Designing a minibinder against Mediator complex subunit 22

This site on Mediator complex subunit 22, from Mucorales, poses a problem of mixed chemistry. Its helices expose hydrophobic side chains among acidic and basic ones, so a binder must balance the burial of nonpolar surface against the cost of taking charges out of water.

The target sequence, possibly one domain of the protein: MNNASQQSATRPMLQHMEDQYNKRIDDDITKLVDCFSDIIKIGEVRSSESLLGLIKELKQYLLLNDTKTLTSLTEQRSTALTTQTAEIKTTIQDLRKEVTAAIYDMESVYYRSLTD

The starting minibinder, 71 residues long: MLELLIALAKSMPGFTPDDQKKIEEAADEAYRPTKEAEDDPDDDEKRRKANIGILDLMEAILEAYIKKKNS

Predicted structure:
Amino acid sequence: MNNASQQSATRPMLQHMEDQYNKRIDDDITKLVDCFSDIIKIGEVRSSESLLGLIKELKQYLLLNDTKTLTSLTEQRSTALTTQTAEIKTTIQDLRKEVTAAIYDMESVYYRSLTD
Amino acid sequence: MLELLIALAKSMPGFTPDDQKKIEEAADEAYRPTKEAEDDPDDDEKRRKANIGILDLMEAILEAYIKKKNS
Repeated sequence: MNNASQQSATRPMLQHMEDQYNKRIDDDITKLVDCFSDIIKIGEVRSSESLLGLIKELKQYLLLNDTKTLTSLTEQRSTALTTQTAEIKTTIQDLRKEVTAAIYDMESVYYRSLTD
Repeated sequence: MLELLIALAKSMPGFTPDDQKKIEEAADEAYRPTKEAEDDPDDDEKRRKANIGILDLMEAILEAYIKKKNS
């Protein structure tokens, strides 16, 4: 199974998840508003604290499921990883050359002092 | 929905000036996303921003309410 085939199947799944997510969010907000005045009229602090917790959780879901933000962050991370990997590989290659050259230089100095 | 929340907040006496300011700021910040989503109801991003604004306003009202009840 290649990555292109999985990505093609993943794209329709992501759009379906977005549609289900948006519908659930709209339904949940409608429910929260419908309950809001009743909870406040009752005056129960525990029910109000529970509602506040649900509101904060729902806000986190909205922030985490921003599809445009998630796609942009994923692309930025992929680009950064590619760049960092290339820099590390180049750095390792340069270091090997420097160490090899230093070993040869040290061996040359050492053998000269022995023959002298 | 925004108007309902504003009306509920106005019906609730006894908020501190700081809490009333937070509620008013949250209502002001929710106004533009709500209007943009009403003008373009098929835009999922505008609806998401409007929903966040509504939740921010509900949060400000509830935090003020809980603070008042606990004082």

All structures and outcomes here come from computation; no affinity has been measured.

In the starting model, binder helix 3 lies along the target's helices, while helix 1 and its flanking loops cover the stretch from target I29 to I40. Each variant is made from, and compared with, the template, meaning the best design so far. Residues belong to the binder unless marked as the target's.

1. L8E, R48D and L55Q together are predicted to weaken binding greatly. In the template, L8 rests on target F36 and S37, R48 grazes target L62, and L55 sits among target I29, I55, L58 and K59. The variant cannot be placed reliably. Putting polar groups into two largely hydrophobic contacts is a plausible cause.

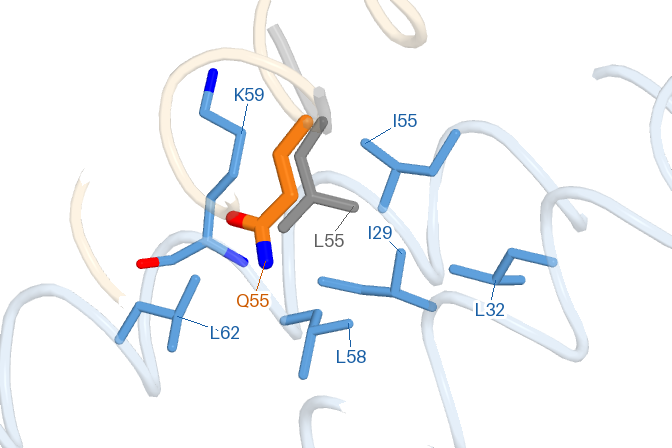
L55Q overlaid on the template's pose, with the old side chain gray, the new one orange, and target residues including I29, I55 and L58 blue. In every panel, a dashed line is a polar contact in that particular model; the description keeps to bonds found in a majority of the models.

2. With L5A, R48M and M58F, predicted affinity is lower, and the binding geometry is uncertain. L5 and M58 normally share target F36, and M58 also reaches target L32, V33 and I55. Alanine may leave a gap, or a rigid ring may fit less well than flexible methionine.

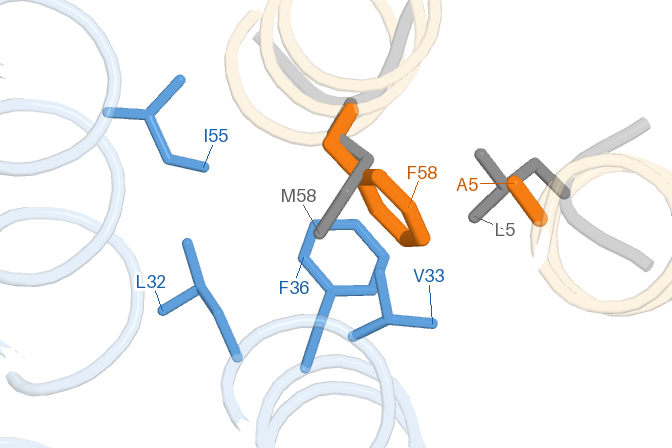
M58F and L5A beside target L32, V33, F36 and I55.

3. L62E alone makes the modelled interaction much weaker. This helix 3 leucine lies against target F36, S48, L51 and L52. No dependable pose emerges for the glutamate variant, probably because burying a carboxylate among mostly nonpolar neighbours is costly.

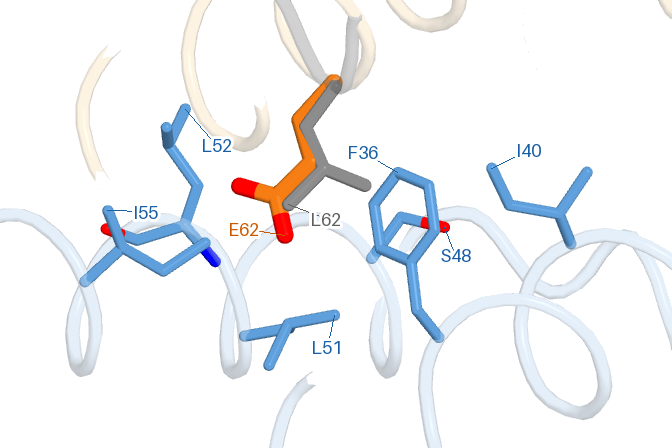
L62E overlaid on the template's pose near target F36, L51 and L52.

4. The variant carrying L4A and D56P ranks lower. Position 4 loses a marginal contact with target V33, and position 56 loses its salt bridge to target K59. Proline also lacks a backbone amide hydrogen, so it may disturb helix 3.

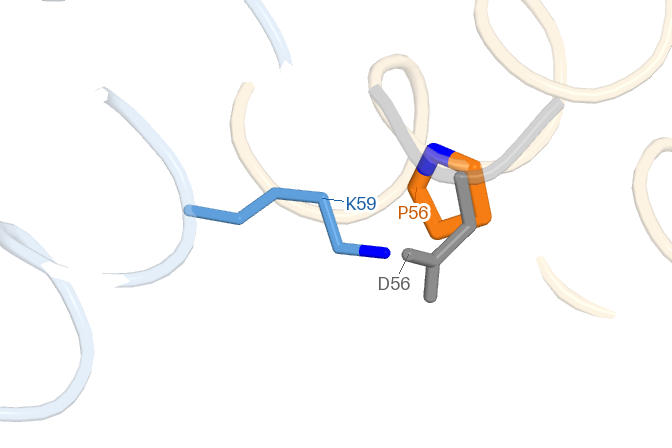
D56P beside target K59.

5. L55F with E63N leaves predicted affinity about the same, and neither is kept. Phenylalanine retains the leucine's partners and adds target L32 and L62, while N63 gives up a salt bridge to target K56. A gain and a loss may cancel, or both may matter little.

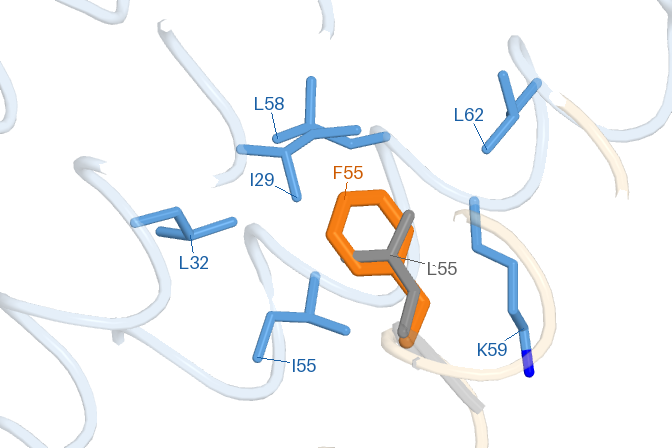
L55F among target I29, L32, I55, L58, K59 and L62.

6. R48K, L55K and M58F rank far lower as a set, with no trustworthy pose. R48K preserves charge, but L55K brings a charge into a hydrophobic patch beside target K59, and M58F adds bulk nearby. Either of the latter two could explain the result.

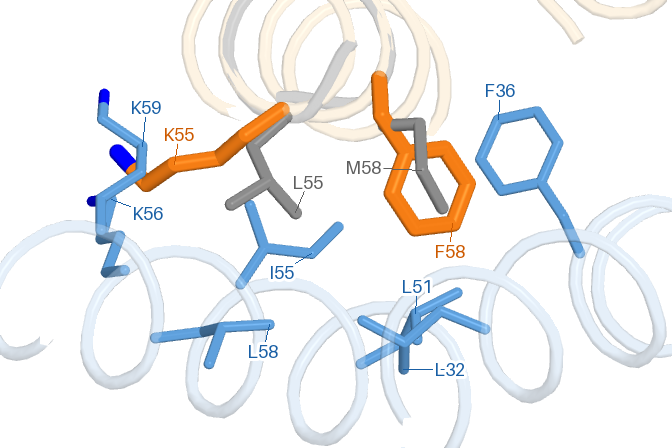
M58F and L55K overlaid on the template's pose near target F36, I55 and K59.

7. After M1E and L4Q, the modelled interaction is essentially unchanged in strength, so the template stays. E1 trades methionine's packing against target I29, T30 and V33 for a hydrogen bond to target T30. Q4 meets target V33 and hydrogen-bonds to target D34. This end of the binder seems to tolerate polar side chains.

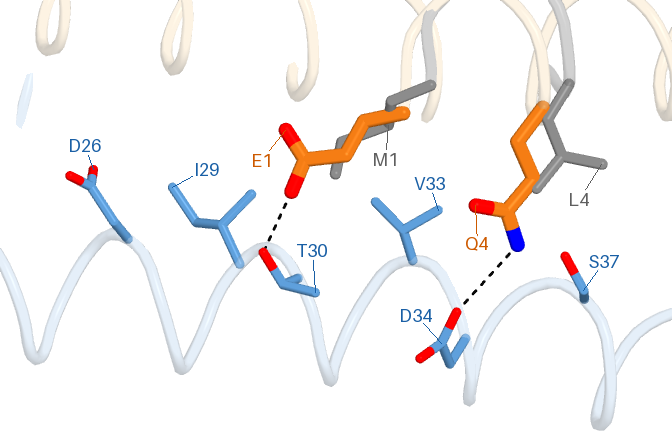
M1E and L4Q near target T30, V33 and D34.

8. M1T plus M58V is predicted to weaken binding. Both replacements are shorter than methionine: T1 keeps only target V33, while V58 holds target F36 and I55 but no longer reaches target L32 or V33. Reduced hydrophobic coverage at either position is a likely reason.

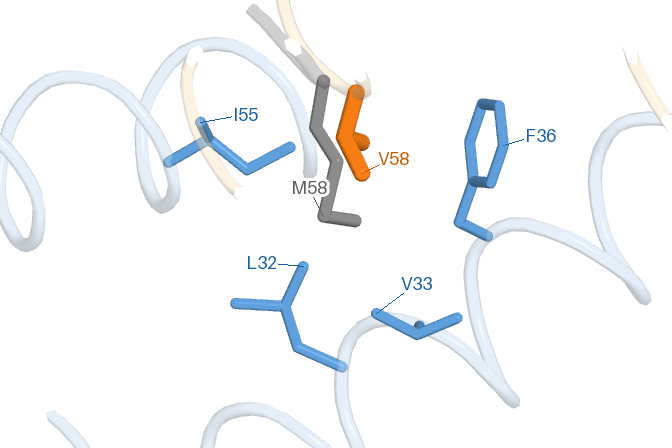
M58V facing target L32, V33, F36 and I55.

9. Predicted affinity is far lower with D44N, L55Q and I66Y. In the template, D44 hydrogen-bonds to target N22 and I66 lies on target S48, E49 and L52; the variant's contacts cannot be assigned. The recurrence of L55Q suggests, without proving, that position 55 needs a nonpolar side chain.

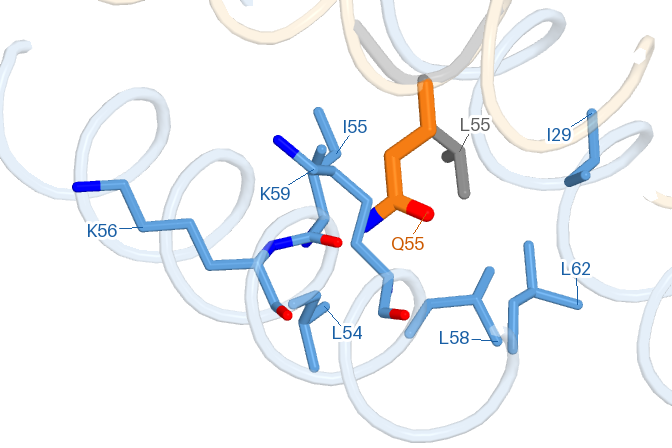
L55Q overlaid on the template's pose near target I29, I55, L58 and K59.

10. M1Y, R47N and N51D make the modelled interaction weaker and leave its geometry unresolved. Target D26 ordinarily forms a salt bridge with R47 and a hydrogen bond with N51. Removing the positive partner while adding a negative neighbour may be unfavorable, though tyrosine could also contribute.

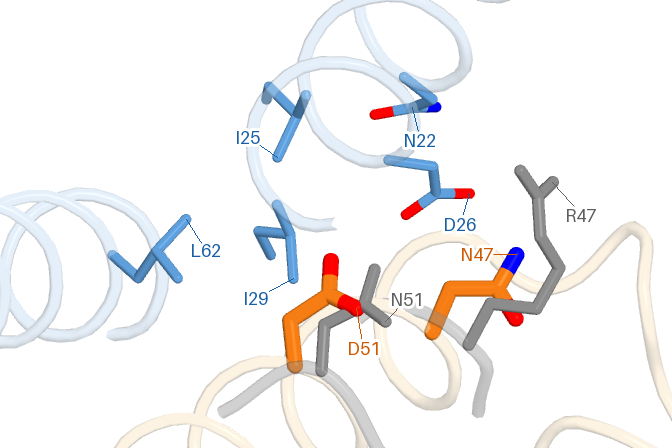
N51D and R47N around target N22, D26 and I29.

11. L4R, L5I and K69L together are predicted to strengthen binding. On helix 1, R4 turns a glancing contact with target V33 into packing, and adds a salt bridge to target D34 and a hydrogen bond to target S37. Position 5 shifts from target F36 to V33. L69 keeps target V45 and adds target G43 in the same loop. Their separate contributions are unknown, and all three enter the template.

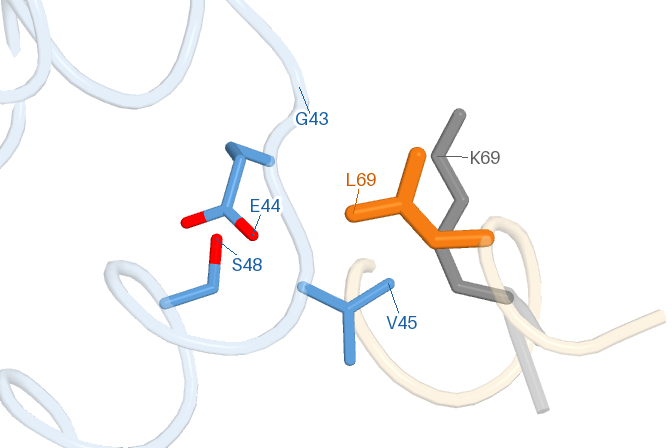
K69L beside target G43, E44, V45 and S48.

12. L62F ranks lower than this new template. The ring keeps target F36, L51 and L52, exchanging target S48 for I55. Since both glutamate and phenylalanine fall short of leucine, the site appears to select for shape as well as hydrophobicity.

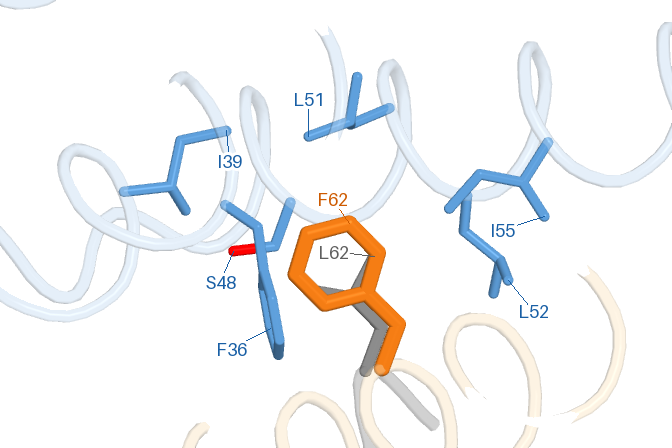
L62F among target F36, L51, L52 and I55.

13. With I52H, D56Q and M58Y, the modelled interaction gets much weaker. Position 52 leaves target L62 and L63 for target K59, which Q56 touches without the former salt bridge. Y58 keeps methionine's partners and hydrogen-bonds to the backbone of target L32 and V33, but these added bonds do not rescue the combination.

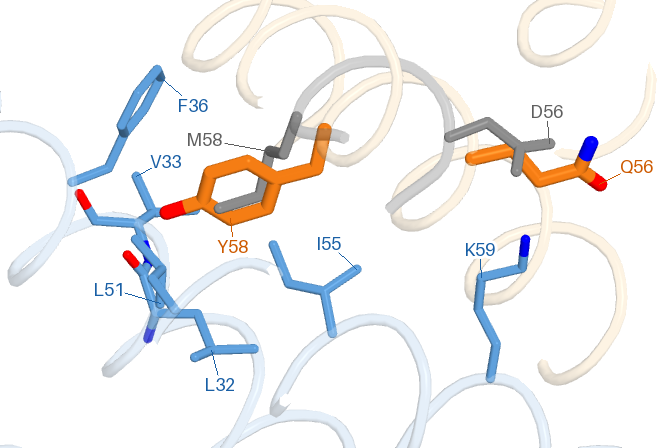
M58Y and D56Q near target L32, V33, F36 and K59.

14. Predicted affinity is higher with M12I and N51D, and both are carried forward. Loop residue 12 still rests on target I40. D51 stays against target I29 but replaces a hydrogen bond to target D26 with a close approach of like charges. The contacts do not explain the gain. Unlike in variant 10, R47 is present and may offset the repulsion.

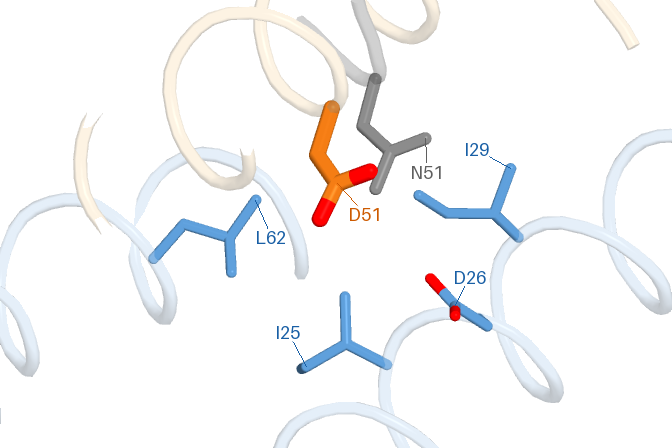
N51D near target I25, D26, I29 and L62.

15. The combination of I12Y, L55T and D56L ranks far lower. Y12 has no stable hold on target I40, T55 loses target I55 and L58, and L56 touches target K59 without pairing with its charge. New backbone hydrogen bonds from Y65 to the target apparently cannot make up for these losses.

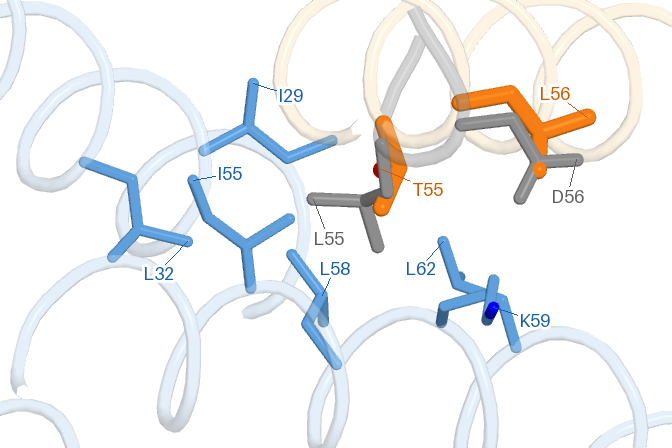
L55T and D56L near target I55, L58 and K59.

16. I66R by itself is predicted to weaken binding sharply. Near the end of helix 3, isoleucine covers target S48, E49 and L52. Arginine retains only target E49 and forms no salt bridge despite the opposite charge, so the lost packing probably dominates.

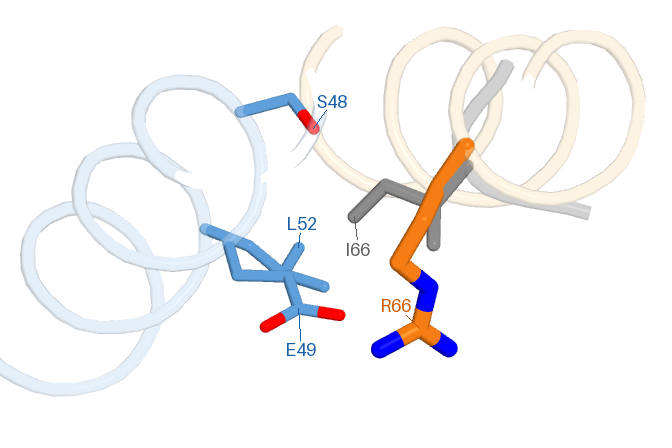
I66R beside target S48, E49 and L52.

17. L8A makes the modelled interaction stronger and joins the template. Leucine touches target F36, S37 and I40, whereas alanine touches only target F36. Elsewhere, I5 gains target F36 and R48 gains target N22 and I25, although R4 and R47 lose some packing. The smaller side chain may let the helices settle more favorably.

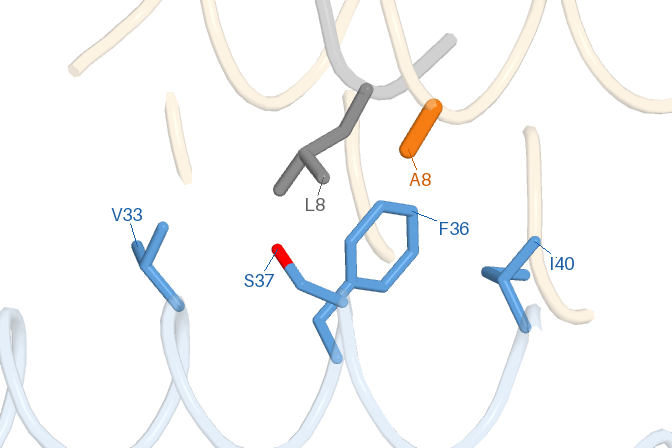
L8A facing target V33, F36, S37 and I40.

18. S11F, I54R and D56I give lower predicted affinity. Position 11 still only brushes target I40, and position 54 loses its faint contact with target V33. I56 replaces the salt bridge to target K59 with packing, while R48 loses target N22, I25 and D26. The missing polar interactions are a plausible cause.

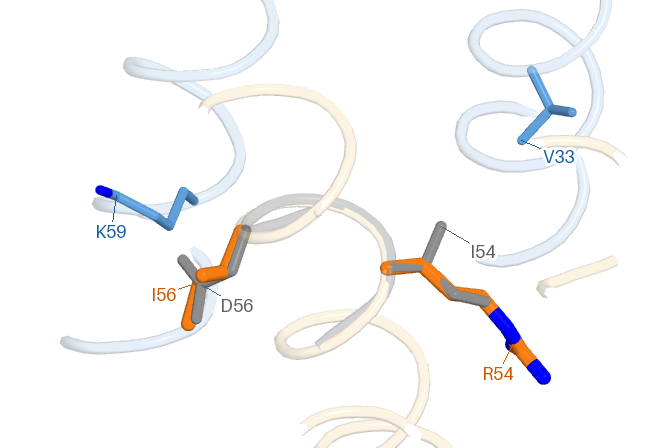
D56I and I54R with target V33 and K59.

19. A8V ranks lower. Valine keeps target F36 and regains target S37 and I40, the same partners leucine has at this position. Both larger residues trail alanine, which suggests that bulk here hinders the overall fit even as it adds contacts.

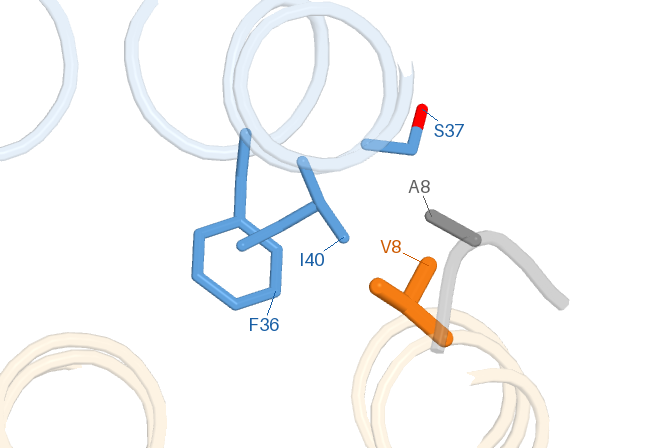
A8V beside target F36, S37 and I40.

The best design overall is variant 17, which carries L4R, L5I, L8A, M12I, N51D and K69L. It ranks far higher than the starting design, and its interface is predicted with confidence.

Its sequence: MLERIIAAAKSIPGFTPDDQKKIEEAADEAYRPTKEAEDDPDDDEKRRKADIGILDLMEAILEAYIKKLNS

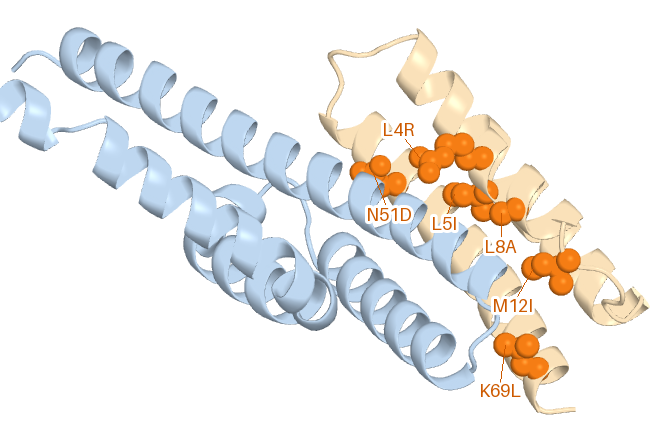
The final complex, with the target pale blue, the binder pale orange and side chains that differ from the start as orange spheres.

For this target, the predictions favor a hydrophobic face on helix 3, built from I52, L55, M58, I61, L62 and I66, with Y65 and L69 extending it toward target G43 and V45. Single substitutions support leucine over glutamate or phenylalanine at 62, and isoleucine over arginine at 66. Evidence for a large nonpolar residue at 55 and methionine at 58 comes only from combinations. On helix 1, small alanine is preferred at 8, against target F36, with I5 and loop residue I12 supplying packing on either side.

Around this core, the favored design pairs charges: R4 with target D34, R47 and R48 with target D26, D56 and E59 with target K59, and E63 with target K56. Every variant lacking D56 ranks lower, though each has other substitutions too. The predictions argue against polar or charged groups in the hydrophobic face, against giving up the acid at 56, and against extra bulk at 8 or 62.